A phenylalanine on a loop marks one edge of a largely helical site, where hydrophobic side chains lie among acidic ones. It belongs to the target, a translation initiation factor IF-2 N-terminal domain-containing protein from Actinomycetes.

Target sequence: MYAISTAAEILGVTPSALEAALERGETIATLTEACGLDLDHMTESLVNAEVPDIEALAMIAGFDSDEIAQFGAEVRQYVTSFIHDGEQAANRRFDGPVLAAA

Starting nanobody sequence: QWQLVESGGGLVQAGGSLRLSCTASGFTSSPFSMGWYRQTAGNEREWVAFIFFSGSTRYADSVKGRFTISRDNAKNTVYLQMNSLKPEDTAVYYCATFQVLLGPTLSWGQGTPVTVSS

Computed backbone of the complex, before any changes:
Amino acid sequence: MYAISTAAEILGVTPSALEAALERGETIATLTEACGLDLDHMTESLVNAEVPDIEALAMIAGFDSDEIAQFGAEVRQYVTSFIHDGEQAANRRFDGPVLAAA
Amino acid sequence: QWQLVESGGGLVQAGGSLRLSCTASGFTSSPFSMGWYRQTAGNEREWVAFIFFSGSTRYADSVKGRFTISRDNAKNTVYLQMNSLKPEDTAVYYCATFQVLLGPTLSWGQGTPVTVSS
């Protein structure tokens, strides 16, 4: 289960309606506030929809416990940025300076 | 569904260099984590280098200072620059990737063999 479907369920909309709102520049944070819903609850719900599954996949792939924890922490950080700032801004924070090899 | 394609492997003399590439096709613009593991002659699997979702990197002690991982998000490609190669670096090198937001997935490629002759 991924973050967009969890947010849509909490907001009471379809995933495609949520995606359309996000494409128009709304954020999950502004939509949550507009619906009078608890933003902390929304945040933890989305984190719980992503982080355990990423950690389980990292464990199956053979990463050690510190690496698994780092995957989880980074997914939490990305989901939080996505909620407040939208996909494009969150992606920029995680795109960092990555140079193609010459 | 997406595919991972590794390239750049081959035969090289000790002390030489190779650059491996791993390109993911069919991916969305969501952040991804990619990295390289290798399986050596002893059948031990070792994560060699990887880039976390944030762009932070991690290296196995056996390759620190010799290998450099880099990422080109626009091309969904990760590179492994391998310098000062040693015979013990001989292995099949596999790339793997994680994605988020569209359902957590782990994918890996078919591997690219690297042979370092003494």

All structures and outcomes described here are predicted by a model, and none is measured. Numbering runs sequentially along each chain and follows no antibody scheme.

That phenylalanine is target Phe63, which the starting binder meets with Trp47, Phe50 and Phe98. All three binding loops, CDR1 to CDR3, reach the target. Each mutant alters only the binder, and is built from and compared with the best design so far.

Changing Phe98 to Ile in CDR3 makes the binder less likely to bind, by the model. The ring lies against target Leu57, Ala58, Phe63 and Phe71, whereas isoleucine reaches only Leu57, and the pose shifts. The smaller side chain probably underfills this hydrophobic patch, so Phe98 stays.

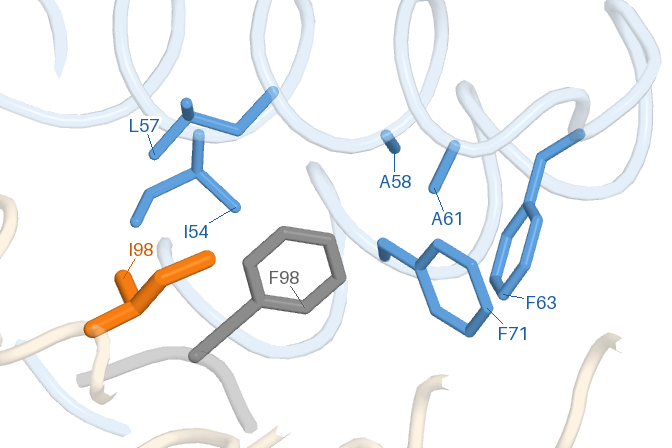
Phe98 to Ile, with the old side chain gray, the new one orange, and target residues including Leu57, Phe63 and Phe71 blue. Dashes in these pictures mark polar contacts in a single prediction; some don't hold up in repeat predictions, and the text doesn't count them.

With Ser56 to Asn in CDR2 and Pro104 to Ala in CDR3, the model finds binding far more likely. Asn56 hydrogen-bonds to target Glu74, which serine only grazed, while Ala104 keeps proline's contacts with target Asp53 and Ile54. The binder shifts, and its Leu101 gains a backbone hydrogen bond with target Ile4. Either change could be responsible, and both are carried forward.

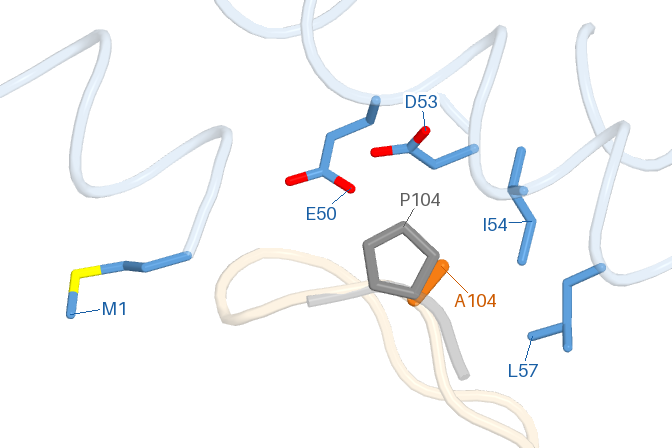
Pro104 to Ala beside target Asp53, Ile54 and Leu57.

Thr28 to Lys in CDR1 leaves the predicted likelihood of binding about the same. Threonine has no steady partner, and although the pose moves, lysine only brushes target Glu23, Glu87, Asn91 and Phe94. No salt bridge forms, and the change is dropped.

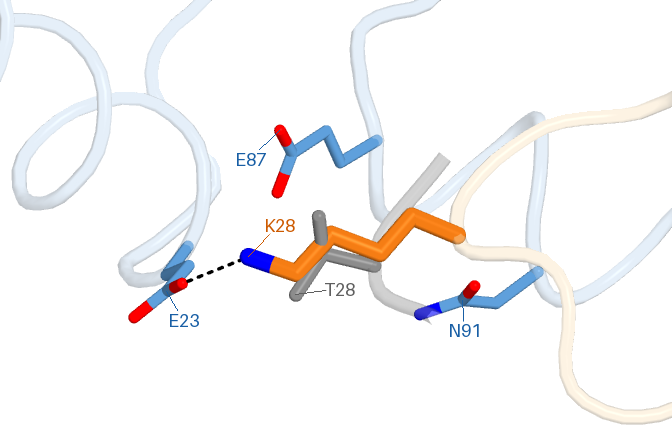
Thr28 to Lys near target Glu23, Glu87 and Asn91.

The Asn56 to Met mutant is far less likely to bind, by the model. Methionine's side chain cannot replace the hydrogen bond to target Glu74 and may be too long for this polar spot. The binder cannot be placed confidently, so this explanation is tentative. Asn56 stays.

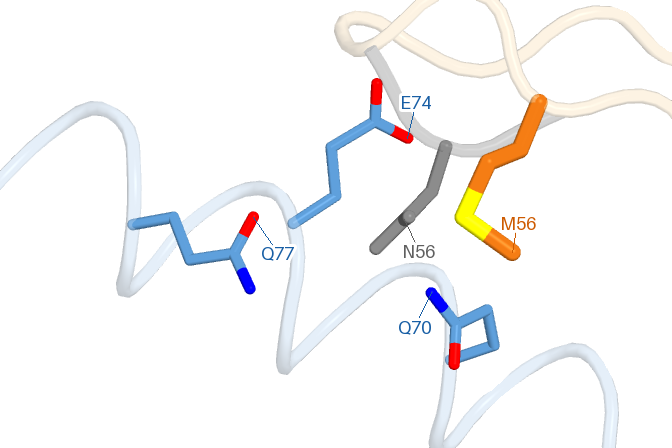
Asn56 to Met with target Gln70, Glu74 and Gln77.

Changing Ser30 to Gly in CDR1 makes predicted binding far less likely. Serine's backbone hydrogen-bonds to target Tyr78, while the mutant has no reliable pose. Glycine could make the same bond, so added loop flexibility is a plausible cause. Serine is retained.

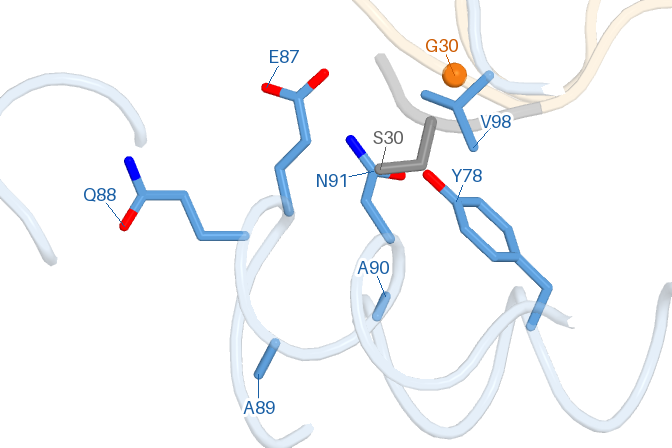
Ser30 to Gly with target Tyr78, Glu87 and Ala90.

Ser29 to His, next door, gives a design the model considers more likely to bind. Serine hardly reaches target Glu87, but histidine hydrogen-bonds to Glu19 and Glu87 and rests against Phe82. In the shifted pose, binder Ser30 also bonds to Glu87. A polar ring seems to suit this acidic and aromatic corner, and His29 is kept.

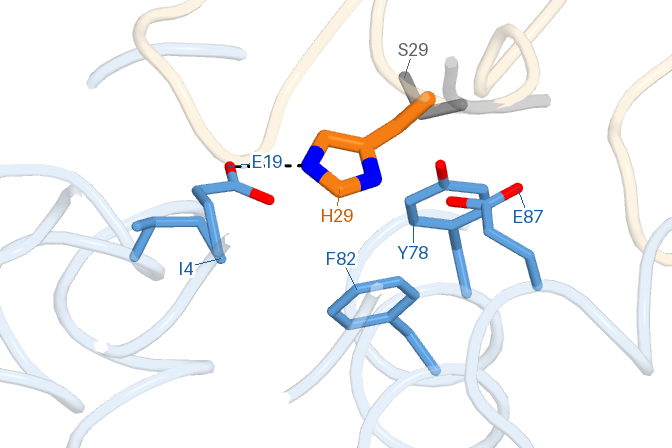
Ser29 to His among target Glu19, Phe82 and Glu87.

Together, Ser54 to Asn and Arg58 to Leu in CDR2 raise the modelled likelihood of binding. Asn54 keeps a hydrogen bond to target Glu74 and adds one to Gln77. Position 58 gives up a salt bridge to target Glu67 and a hydrogen bond to Gln70, but leucine packs against both, as well as Phe63 and Phe71. The longer amide, the wider packing or both may help. Both changes join the best design so far.

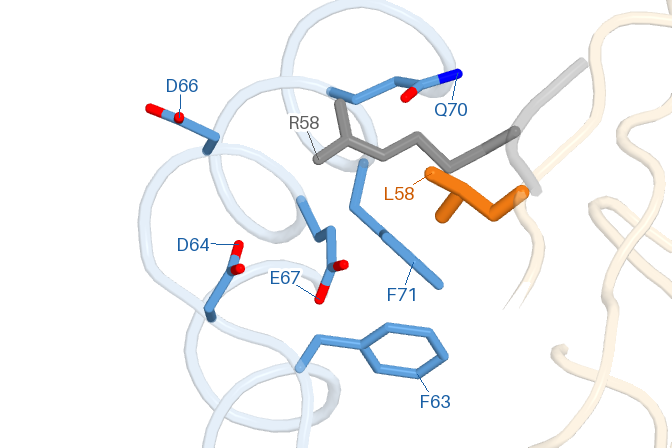
Arg58 to Leu beside target Phe63, Glu67, Gln70 and Phe71.

With Gly103 to Ile in CDR3, binding is predicted to be far less likely. Isoleucine packs against target Tyr2, which glycine only skims, but binder Ala104 loses target Ile54. The loop may need glycine's backbone freedom, and glycine stays.

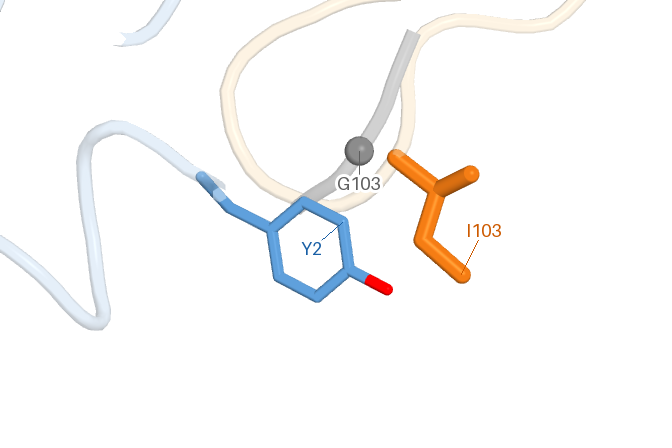
Gly103 to Ile next to target Tyr2.

A mutant combining His29 to Tyr with Leu102 to Thr in CDR3 is about as likely to bind, by the model. Tyrosine keeps the bond to target Glu19 and the packing against Phe82 and Glu87, though the loop's hydrogen bonds to Glu87 are lost. Threonine loosens leucine's contact with target Ile4, which Tyr29 now touches. These effects may cancel, and neither change is adopted.

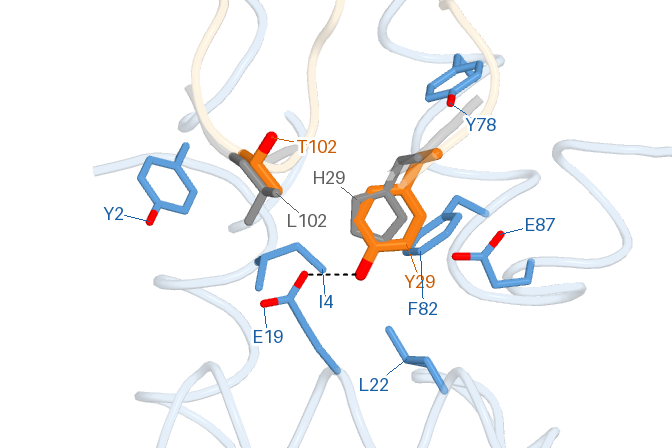
His29 to Tyr and Leu102 to Thr with target Ile4, Glu19, Phe82 and Glu87.

The model rates Phe52 to Ile in CDR2, paired with Thr105 to Ser in CDR3, as less likely to bind. Isoleucine keeps target Phe71 and Glu74 but loses Gln70, and binder Leu58 loses target Phe63 and Glu67. Position 105 only grazes target Leu57 either way. The missing ring is a plausible but unisolated cause, and the pair is dropped.

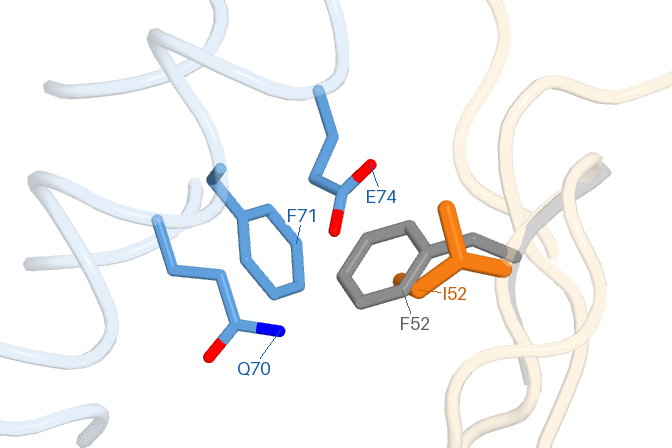
Phe52 to Ile against target Gln70, Phe71 and Glu74.

His29 to Asn with Leu58 to Lys makes binding far less likely in the model, which finds no dependable pose. Asparagine may not span target Glu19, Phe82 and Glu87 as histidine does, and lysine would bring charge toward target Phe63 and Phe71. The effects cannot be separated, and neither change is kept.

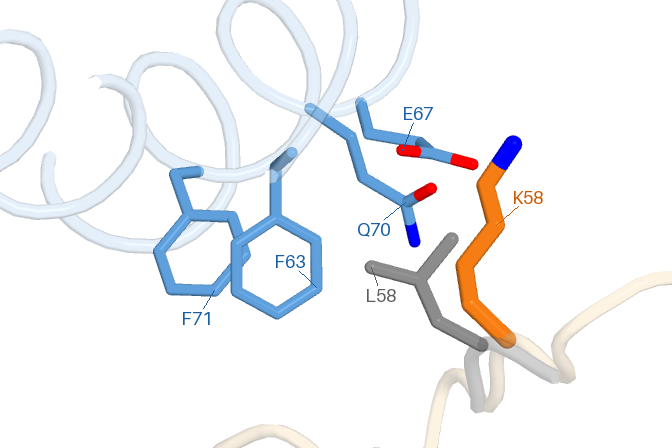
Leu58 to Lys, laid onto the earlier design's pose, with target Phe63, Glu67, Gln70 and Phe71.

Pro31 to Asn in CDR1 plus Gly103 to Tyr yields a mutant predicted to be far less likely to bind. Asparagine loses proline's faint contact with target Tyr78, while tyrosine packs against target Tyr2. The pose shifts, parting binder His29 from target Phe82. The result fits a need for glycine at 103, although losing proline may also matter. Both changes are discarded.

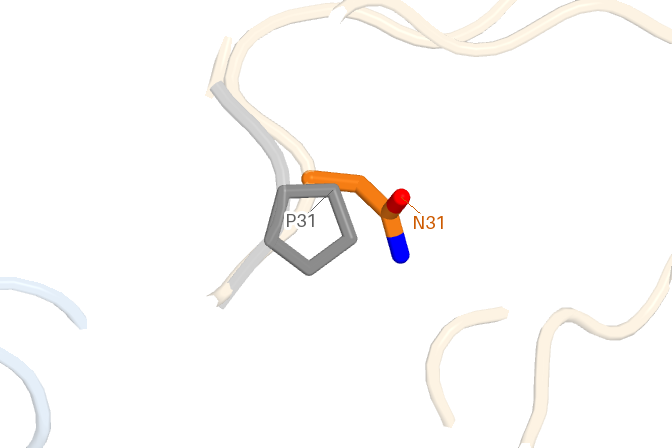
Pro31 to Asn, with no target residue close enough to be drawn.

Changing Phe32 to Leu in CDR1 leaves modelled binding about as likely as before. Leucine loses target Phe71 but still covers Ile54, Glu74, Val75 and Tyr78, apparently doing most of the ring's job. The best design so far keeps Phe32.

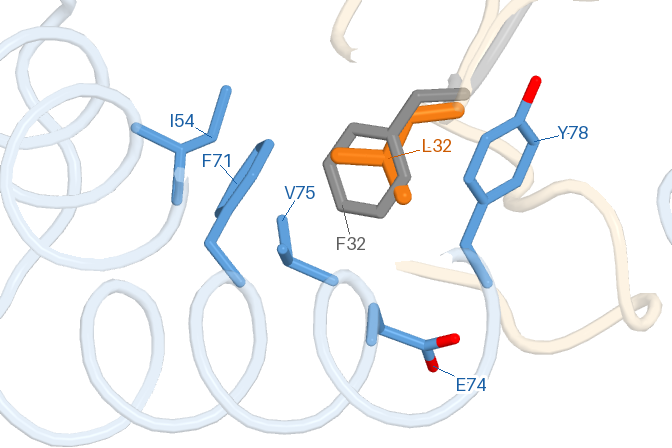
Phe32 to Leu among target Ile54, Phe71, Val75 and Tyr78.

Pro31 to Ile with Leu102 to Met lowers the predicted likelihood of binding. Position 31 still skims target Tyr78, and position 102 still lies against target Ile4. Binder His29 loses target Phe82, but other contacts appear, so the contacts do not clearly explain the result. The pair is set aside.

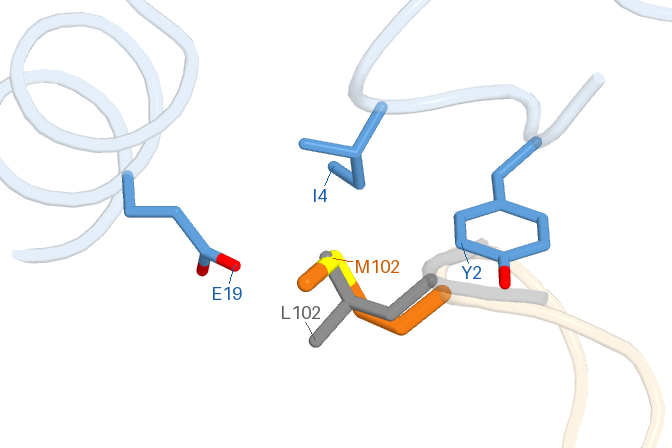
Leu102 to Met near target Tyr2, Ile4 and Glu19.

When Phe32 to Leu is combined with Phe53 to Ile in CDR2, the model finds binding less likely. Ile53 keeps target Tyr78 and trades Gln77 for Glu74 and Phe94, while Leu32 now misses target Ile54 as well as Phe71. Since Leu32 alone is neutral, the cost probably comes from Ile53 or from removing both rings together. Both phenylalanines stay.

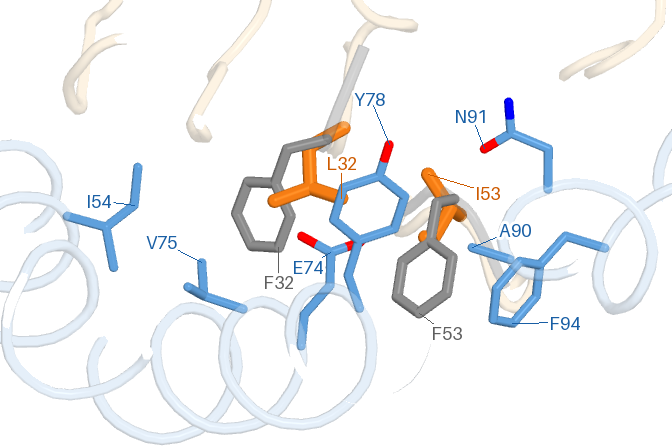
Phe32 to Leu and Phe53 to Ile with target Ile54, Glu74, Tyr78 and Phe94.

The mutant carrying Phe50 to Pro and Phe53 to Arg, both in CDR2, is less likely to bind, by the model. Proline keeps target Phe63 and adds Phe71, and arginine keeps target Tyr78 but exchanges Gln77 for Ala90. Binder framework residues Tyr37 and Trp47 lose their hydrogen bonds to the backbone of target Ala61 and Gly62. A looser hold on that loop may explain the decline, and neither change is kept.

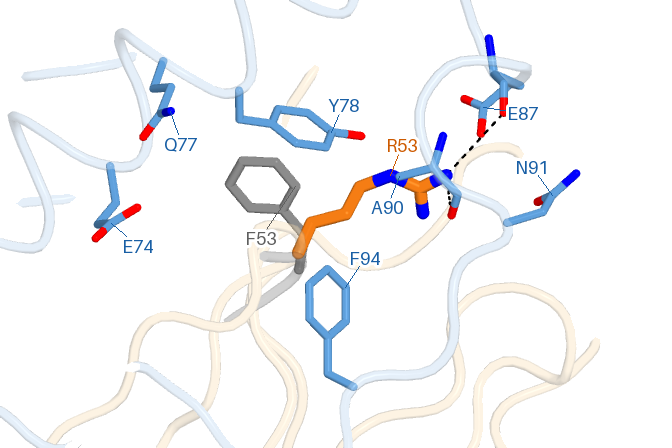
Phe53 to Arg near target Gln77, Tyr78 and Ala90.

Returning Asn56 to Ser leaves the predicted chance of binding essentially unchanged. Serine now also hydrogen-bonds to target Glu74, so either small polar residue seems to serve. This hints that Ala104 drove the earlier paired gain, although the surrounding residues have since changed. Asn56 remains.

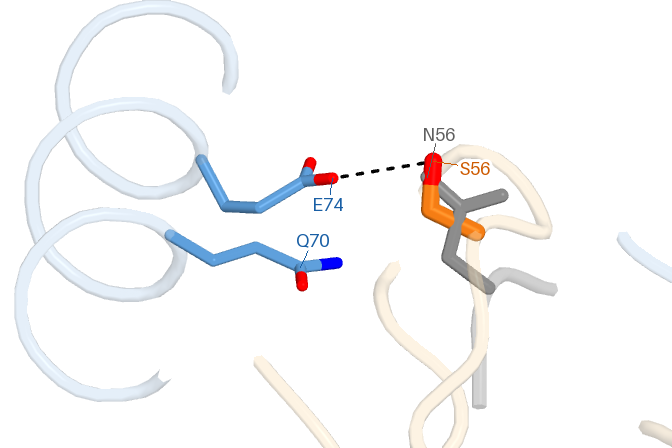
Asn56 to Ser beside target Gln70 and Glu74.

The best design overall carries Ser29 to His, Ser54 to Asn, Ser56 to Asn, Arg58 to Leu and Pro104 to Ala. By the model, it is far more likely to bind than the start, and its interface is predicted with confidence.

Final sequence: QWQLVESGGGLVQAGGSLRLSCTASGFTHSPFSMGWYRQTAGNEREWVAFIFFNGNTLYADSVKGRFTISRDNAKNTVYLQMNSLKPEDTAVYYCATFQVLLGATLSWGQGTPVTVSS

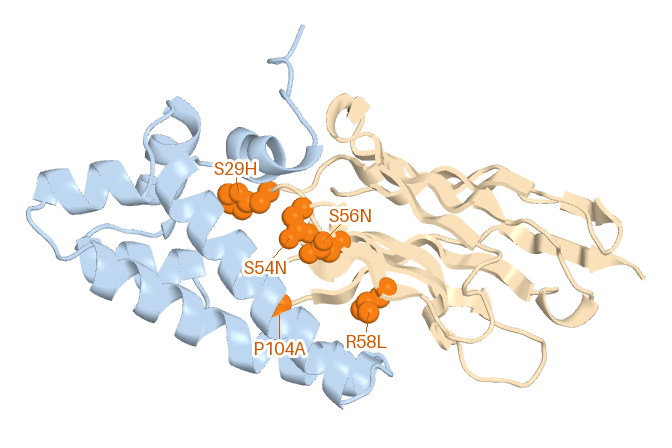
The final complex, with the target pale blue, the binder pale orange and the side chains that differ from the start as orange spheres.

Against this target, the predictions favor a hydrophobic center edged with hydrogen-bond donors. The center wants a large ring at binder position 98, facing target Leu57, Phe63 and Phe71, and phenylalanine or leucine at binder position 32, facing target Val75 and Tyr78. Paired changes also support leucine at binder position 58, phenylalanines at 50, 52 and 53, and alanine at 104. At the edges, the model prefers a hydrogen-bonding ring at binder position 29, near target Glu19, Phe82 and Glu87, and short polar side chains at 54 and 56 for target Glu74.

The predictions argue against methionine at binder position 56, glycine at 30 and bulk at 103, and less certainly against a positive charge at 58. An added contact is a poor guide on its own, because the change that creates it can pull neighboring residues away from the target.